# Side-chain replacements in a minibinder against Q9YDZ1

The starting design is a helical minibinder of 84 residues that rests its first and third helices against its target, the protein with UniProt accession Q9YDZ1.

Target sequence: MVQGLPGEFEDYLYRVIASLYRYAERLVVVDYPSSPTRRSIDLIVSLPGSRVVLIKAIYDASLISKKEVEELSAVANSLGVSAVIIAERMGREDLLTGVVYDRYGVNMVNLETFENFVSGREEVYVTRYKDIYTVSISSEKLREKRLEKGLSLGHLAYMLKTSRKSIYEYERGVMSPSVEKAEKLVDILGEEILEPIDILTSPRKPVSKRDFDKPEEALVGEKLLELGFKVSHAKRTVVDLVAGRSGEEGVGSRIMIVVKRSREGRERMMSRIMKGVKMGSILSSSLYAVVNREEKSLIKDIDYTKTIVKDVREFINDVSRGRVEENEE

Starting design: SPEAIERIMEAQRIVMRAFERDEQGRLEEAMEKYREAVRILEEVLEKVLPRIDSEEERRVIEFLRYAIEFYLENVEQLEKQLGE

The predicted pose of the binder on its target:
């Protein structure tokens, strides 16, 4: 049976949108590039509590490559937002409800799990790592409840049919118990030892990328890095560069940049700019369009209140403060 | 190669200084900075061009050719401004 036909990609994305619409404060569809398996980001949602999440939504996660996930991860890290993959299966394996999976350092859950989490209906406690299902336990609560029950490490290990070392490692947070062991622990010590997983954490191993395609991107990116921004080059979404910087007291700055791509016509670039404005709106970021002076006329009919059009030199000067020139001060 | 990347980054830093000179109205200095960056990139291109073995190397060459053209376009713009 063939799954993941083009119609099924669109149907699944619509299922995800329909499920999340009532829980999201805002939702933006990112439908560029047109191929679902070549896109790094499908949705951006703003959830209660000012949580912004970049979502890759695909029925079978085996159809996306490391490159797409690394870009999702890098973009989320640079913008200081969360990333998640929503999928129903990974190759021949169906994703279980209530389980968090890992795909190249990004959390992956099925739609039901994600909906239950964001609605507050159910917490998530189980992680699948390689071939093992483990349960998230509060090391501190585990030790506290064991001592309240008057149990030694050895006595608890005996009750679980495991080693003292395993209990010691659970209490140190070095190791998580299997589902079977966790069920026994809960029976003995109570549910208070369970620690909910926040599936909307930042990606664990973001990739730093300096593989810029054009000098405009390299100049802009390097300048933003010099200014303390985290910067990512993106090839599989609407914008070409994203940059983010934490401000004082948690207030951050976000910049998104579209650069005219090789062999890109006016219509395609305009489409990316318009889509980038929507992406920027939910991220509270302005969109820059970086073009040559002579190319500025190609992007007429833009709402300049939402898009800032500059050449590279103008952009560099705008993000810089009035500083003294040359090698000295 | 790491050496090539470092030289490309050096050229980029020189171009940043050209932007500063231009903003200050020091157009002849800006042009010299662009030309210096181009010389660096041409030197890198000469070392890489004979060894095209991989897609990575082809991408680097494409980047270098476009960067040289881009920087030289900036020189032409400044020359036009100076010539009135």
């Amino acid at each position: 049976m063939v799954q993941g036909l083009p119609g099924e990609f669109e149907d699944y994305l619509y299922r995800v949108i329909a499920s999340l619409y009532r829980y999201a404060e805002r939702l933006v569809v990112v439908d560029y590039p047109s191929s679902p398996t070549r896109r790094s980001i499908d949705l951006i949602v703003s959830l209660p509590g000012s949580r912004v999440v970049l979502i890759k939504a695909i029925y079978d996660a085996s159809l996306i490559s490391k490159k797409e996930v690394e870009e999702l991860s890098a973009v989320a890290n640079s913008l200081g937002v969360s990333a998640v993959i929503i999928a129903e299966r990974m190759g021949r394996e169906d994703l279980l409800t209530g389980v968090v999976y890992d795909r190249y350092g990004v959390n992956m859950v099925n739609l039901e799990t994600f909906e239950n989490f964001v609605s507050g209906r159910e917490e998530v406690y189980v992680t699948r790592y390689k071939d093992i299902y483990t349960v998230s336990i509060s090391s501190e609560k585990l030790r506290e409840k064991r001592l309240e029950k008057g149990l030694s490490l050895g006595h608890l290990a005996y009750m679980l049919k495991t080693s003292r070392k395993s209990i010691y490692e659970y209490e140190r947070g070095v190791m998580s118990p299997s589902v079977e062991k966790a069920e026994k622990l809960v029976d003995i010590l109570g549910e208070e030892i369970l620690e909910p997983i926040d599936i909307l954490t930042s990606p664990r191993k973001p990739v730093s990328k300096r593989d810029f395609d054009k000098p405009e991107e390299a100049l802009v990116g390097e300048k933003l890095l010099e200014l303390g921004f985290k910067v990512s080059h993106a090839k599989r979404t609407v914008v070409d560069l994203v940059a983010g910087r934490s401000g004082e007291e948690g207030v951050g700055s976000r910049i998104m940049i579209v650069v005219k791509r090789s062999r890109e016509g006016r219509e395609r670039m305009m489409s990316r700019i318009m889509k980038g404005v929507k992406m920027g709106s939910i991220l509270s970021s302005s969109l820059y369009a970086v073009v040559n002076r002579e190319e500025k006329s190609l992007i007429k009919d833009i709402d300049y209140t939402k898009t800032i059009v500059k050449d590279v030199r103008e952009f560099i000067n705008d993000v810089s403060r009035g500083r003294v020139e040359e090698n000295e001060e | 190669s790491p050496e090539a990347i470092e030289r490309i980054m050096e050229a980029q830093r020189i171009v940043m200084r050209a932007f500063e000179r231009d903003e200050q109205g020091r157009l002849e200095e800006a042009m010299e900075k662009y030309r210096e960056a181009v010389r660096i990139l041409e030197e890198v291109l000469e070392k890489v061009l004979p060894r095209i073995d991989s897609e990575e190397e082809r991408r680097v060459i494409e980047f270098l050719r476009y960067a040289i053209e881009f920087y030289l376009e900036n020189v032409e713009q400044l020359e036009k401004q100076l010539g009135e």

On helix 1, the binder's Gln12, Val15, Met16 and Phe19 gather around target Leu219, with the last two also reaching Ile316. Further along, binder Asp22 forms a salt bridge with target Arg313. On helix 3, Phe63, Tyr66, Ala67 and Phe70 surround target Pro215.

All structures and effects on binding described here are computed predictions, and none has been measured. Each variant is built on, and compared with, the best design so far, called the parent sequence.

Variant 1. For Asp22 to Met with Glu23 to Ala, the model predicts essentially unaltered binding. Methionine gives up the salt bridge but still lies against target Arg313, while the short alanine only grazes target Asn317. Earlier in helix 1, Ile5, Ile8 and Met9 pick up contacts with the target loop holding Arg210 and Phe212, which may offset the losses. The parent sequence stays.

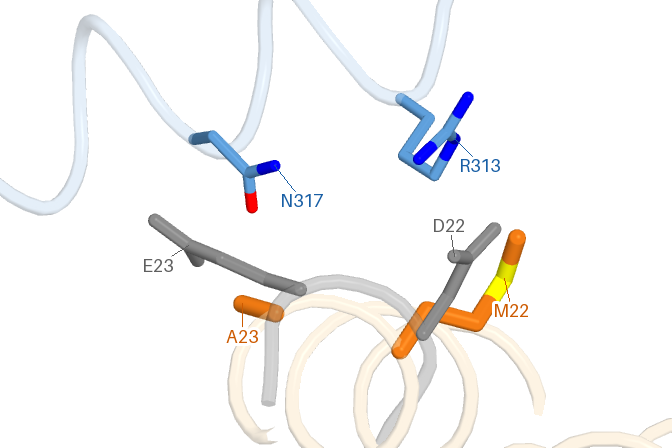
Asp22 to Met and Glu23 to Ala beside target Arg313 and Asn317, with old side chains in gray, new ones in orange and target residues in blue. Each close-up shows one of several predicted models, with close polar atoms joined by dashes; the text counts only contacts that most of the models share.

Variant 2. The modeled complex suggests that Arg21 to His with Asp22 to Gln greatly loosens binding. The binder no longer has a reliable placement, so there are no new contacts to interpret. Arg21 has no stable target partner in the parent sequence, and glutamine removes the charge facing target Arg313. Variant 1 tolerates losing that charge, however, so the salt bridge alone is an incomplete explanation.

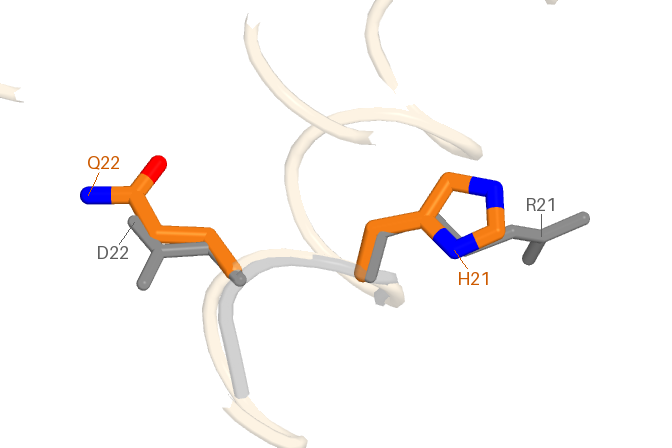
Arg21 to His and Asp22 to Gln, with the old binder laid onto the new pose and no target residue near enough to draw.

Variant 3. With Asp22 to Gln and Tyr71 to Phe applied, binding is presumably much reduced. Again the model finds no convincing arrangement. Tyr71, on helix 3, only brushes target Pro215 and Leu219 before losing its hydroxyl. Suspicion falls on the glutamine shared with variant 2, although it is never tested alone.

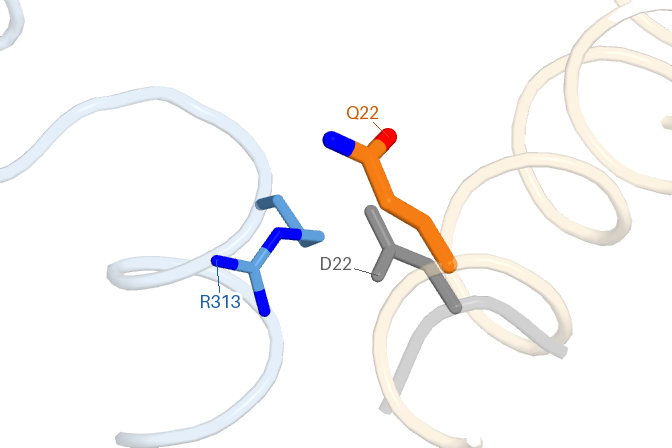
Asp22 to Gln beside target Arg313.

Variant 4. For Asp22 to Glu with Asn74 to Leu, the prediction is greatly improved binding. Glutamate is one carbon longer than aspartate, and it keeps the salt bridge to target Arg313 while adding one to Arg293. Position 74, on helix 3, makes no consistent target contact before or after, but leucine favors a helix more than asparagine does and may steady the binder. Either replacement could account for the gain, and both enter the parent sequence.

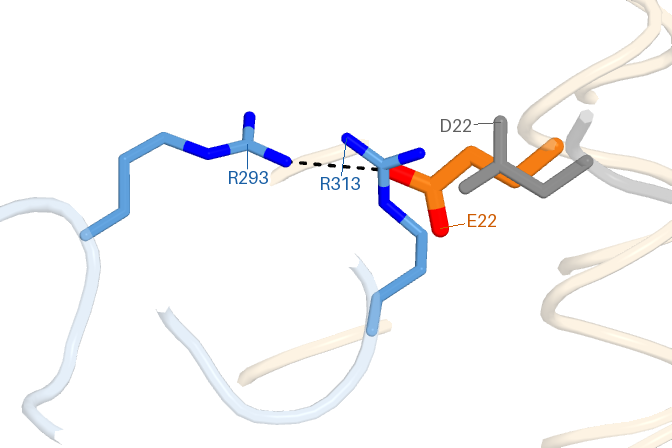
Asp22 to Glu with target Arg293 and Arg313.

Variant 5. Modeling suggests that Glu22 to Tyr with Arg59 to Val loosens binding sharply. No dependable pose emerges. Tyrosine cannot replace glutamate's two salt bridges. Removing binder Arg59 should ease repulsion from target Lys235, but it also puts a branched residue with little taste for helices into helix 3. Neither replacement is kept.

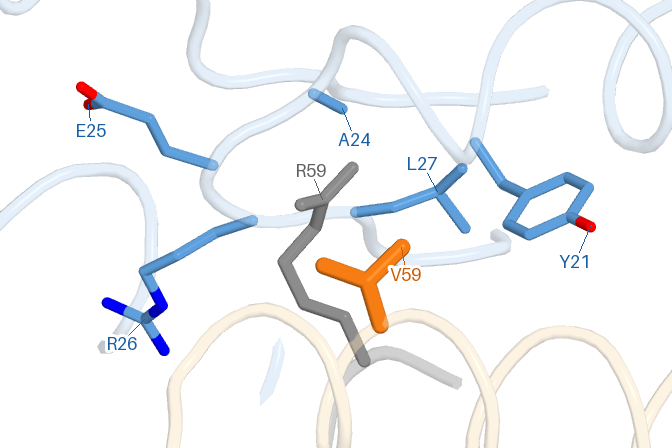
Arg59 to Val, with the old binder laid onto the new pose, near target Tyr21, Ala24, Glu25, Arg26 and Leu27.

Variant 6. With Glu22 to Asp and Ala67 to Arg, binding is expected to fall steeply. The binder's position becomes uncertain. Aspartate is compatible with the starting complex, so arginine is the likelier cause: Ala67 sits directly against target Pro215, where a long, charged side chain probably has no room.

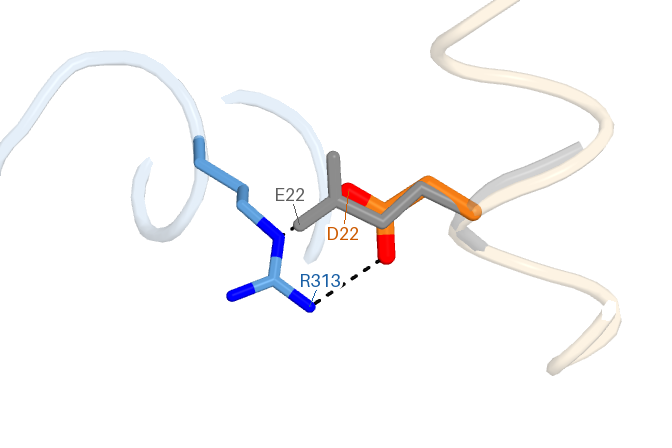
Glu22 to Asp near target Arg313, with the old binder laid onto the new pose.

Variant 7. The model's output for Tyr66 to Met with Phe70 to Leu is improved binding. Both helix 3 positions actually touch less of the target. Met66 keeps target Pro215 but loses Lys214, and Leu70 keeps Glu216 but loses Pro215 and Val312. Meanwhile, binder Ile5 and Ile8 meet target Phe212, and Met9 meets Arg210. Trading two rigid rings for slimmer side chains may let helix 1 settle against that loop. Both replacements are carried forward.

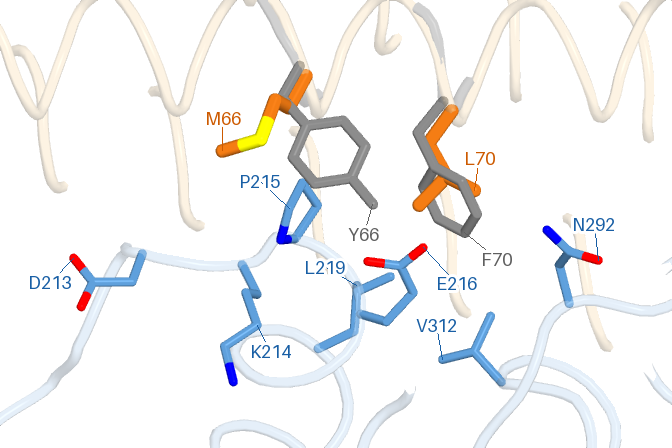
Tyr66 to Met and Phe70 to Leu among target residues including Lys214, Pro215, Glu216 and Val312.

Variant 8. The modeled complex indicates that Met16 to Ile with Phe19 to Val makes binding far looser. Position 16 loses target Leu219 and Ile316, keeping only Glu222 and Lys223, and position 19 loses Val312. The shorter, branched side chains seem unable to cover this hydrophobic surface. Helix 1 also lets go of the target loop, and new salt bridges from binder Arg13 and Arg17 to target Glu222 and Glu226 apparently cannot compensate.

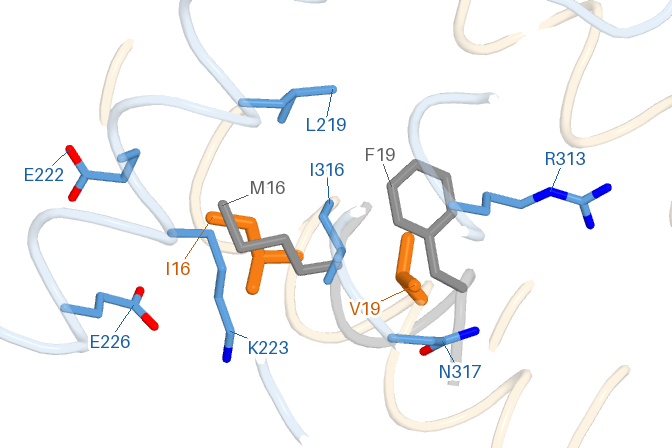
Met16 to Ile and Phe19 to Val facing target residues including Leu219, Glu222, Lys223, Arg313 and Ile316.

Variant 9. With Phe63 to Gln applied, binding is presumably reduced by a wide margin. In the parent sequence, this helix 3 ring lies across target Phe212, Asp213, Lys214, Pro215 and Ala218. Glutamine offers just a hydrogen bond to the backbone of Phe212. Even with binder Arg59 gaining salt bridges to target Asp211 and Asp213, polar contacts appear to be a poor substitute for the ring's broad packing.

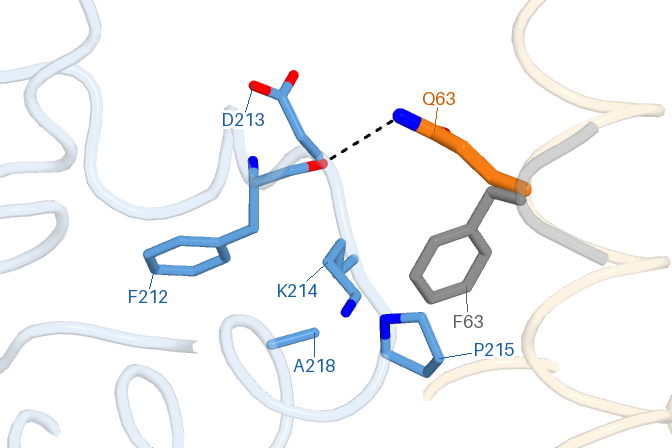
Phe63 to Gln with target Phe212, Asp213, Lys214, Pro215 and Ala218.

Variant 10. For Ile5 to Phe with Glu22 to Trp, the model predicts severely impaired binding. It cannot place the binder with confidence. Phenylalanine adds bulk where Ile5 meets target Phe212, and tryptophan puts a large, neutral ring where glutamate pairs with target Arg293 and Arg313. Crowding at either end of helix 1 is plausible, but the effects cannot be separated.

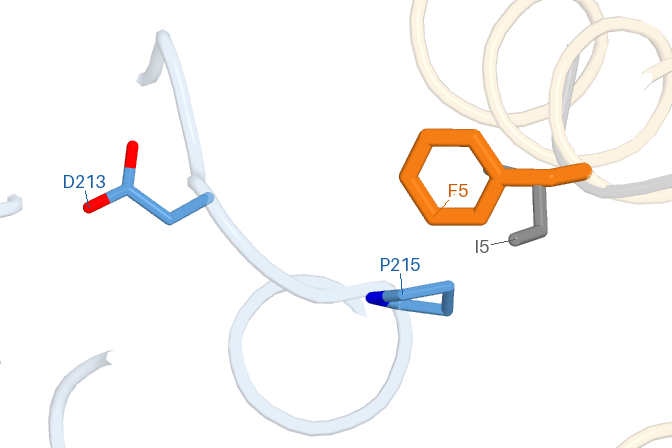
Ile5 to Phe near target Asp213 and Pro215, with the old binder laid onto the new pose.

Variant 11. The modeled complex suggests that Gln12 to Ile with Met16 to Leu tightens binding. Where glutamine touches only target Leu219, isoleucine also reaches Ala218 and Glu222. Leu16 preserves all of methionine's partners, including target Leu219 and Ile316, which Ile16 loses in variant 8. Fuller nonpolar coverage of this target helix probably outweighs the lost contacts of binder Ile5 and Ile8 with target Phe212. The pair joins the parent sequence.

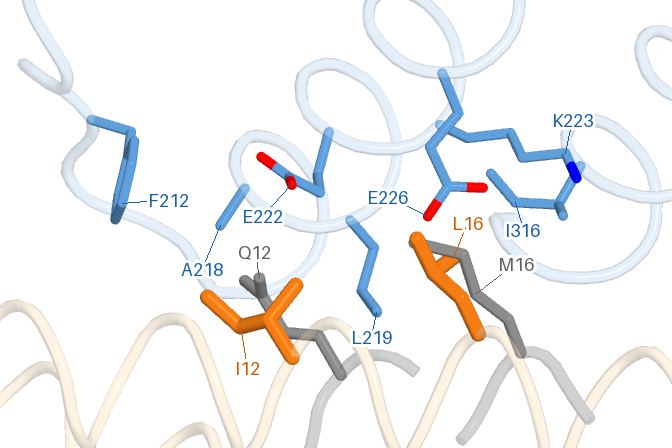
Gln12 to Ile and Met16 to Leu against target residues including Ala218, Leu219, Glu222, Lys223 and Ile316.

Variant 12. With Met9 to Arg and Glu20 to Tyr, predicted binding is roughly maintained. Arg9 gains a salt bridge to target Glu222 but sits near the positive Arg210. Tyr20 exchanges a salt bridge with target Lys223 for hydrogen bonds to Glu326 and Glu328, and removes a negative charge near Glu226. These trades along helix 1 seem to cancel, and the parent sequence stays.

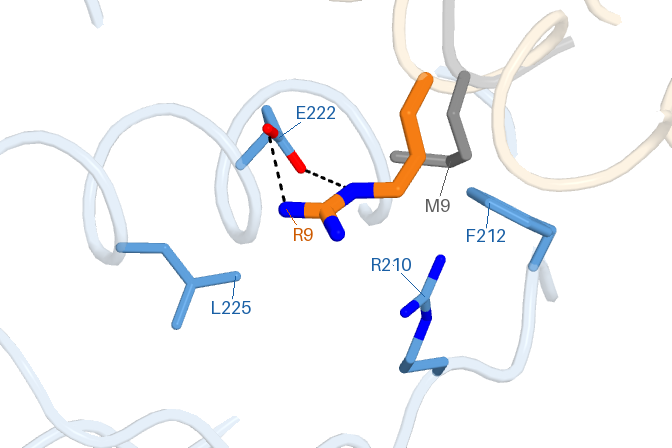
Met9 to Arg with target Arg210, Phe212, Glu222 and Leu225.

Variant 13. For Leu74 to Asp, the computed result is greatly impaired binding. No trustworthy pose remains. Leu74 only skims target Arg313, so direct contacts do not explain the drop. Aspartate is charged and forms helices poorly, and it may disturb the binder's own fold.

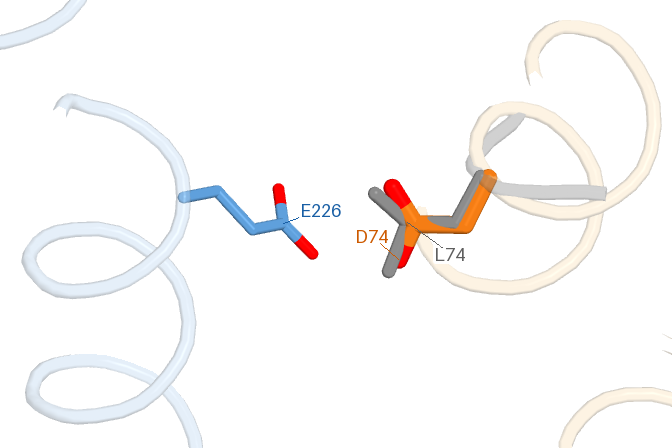
Leu74 to Asp near target Glu226, with the old binder laid onto the new pose.

Variant 14. Modeling suggests that Phe19 to Trp loosens binding. The larger ring keeps target Arg313 and gains Val312, but leaves Leu219 and Ile316. Binder Leu16 loses Ile316 too. New polar links from binder Glu23 and Tyr34 to target Arg313 apparently fall short of repaying the disrupted hydrophobic packing, and Phe19 is retained.

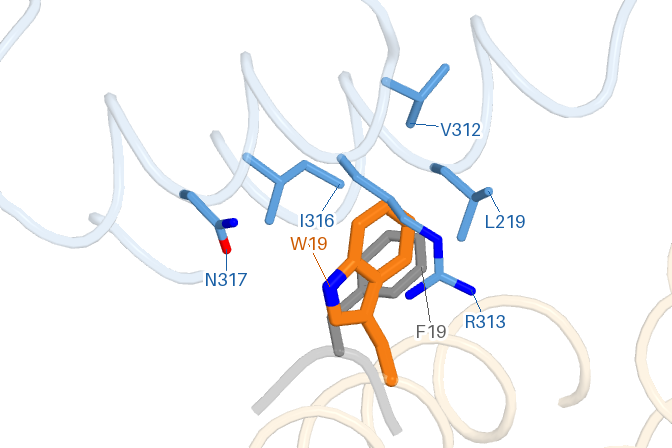
Phe19 to Trp with target Leu219, Val312, Arg313, Ile316 and Asn317.

The best design overall is variant 11, which has a confidently modeled interface and is predicted to bind far better than the start. It carries Gln12 to Ile, Met16 to Leu, Asp22 to Glu, Tyr66 to Met, Phe70 to Leu and Asn74 to Leu.

Final design: SPEAIERIMEAIRIVLRAFEREEQGRLEEAMEKYREAVRILEEVLEKVLPRIDSEEERRVIEFLRMAIELYLELVEQLEKQLGE

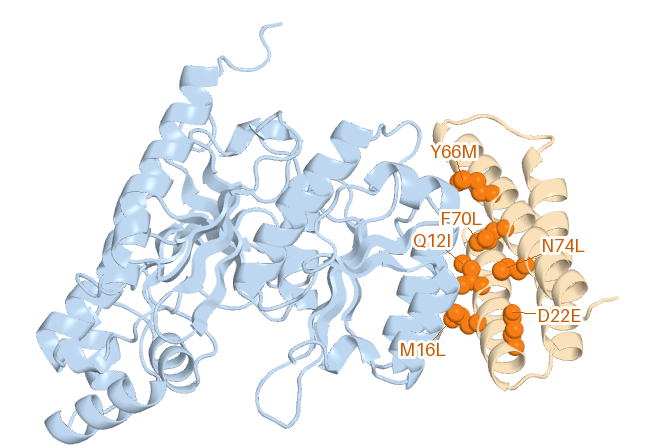
The whole final complex, with the target in pale blue, the binder in pale orange and side chains that differ from the start as orange spheres.

Against this target, the predictions favor a closely fitted hydrophobic center. Binder Ile12, Val15, Leu16 and Phe19 cover target Leu219, with the last two extending to Ile316. On helix 3, they favor an aromatic ring at 63 along the target loop, a small residue at 67 against Pro215, and slimmer nonpolar side chains at 66 and 70, tested only as a pair. Leucine suits position 74, perhaps by supporting the fold.

Around that center, the favored design matches charges: binder Glu20, Glu22 and Glu23 pair with target Lys223, Arg313 and Arg321, while binder Arg13, Arg17 and Arg59 meet acidic residues. The predictions argue directly against Gln63, Asp74 and Trp19, and against shortening 16 and 19 together. They also cast doubt on Arg67 and on glutamine or aromatics at 22, though these appear only alongside other replacements. Above all, they discourage giving up central packing in exchange for extra salt bridges.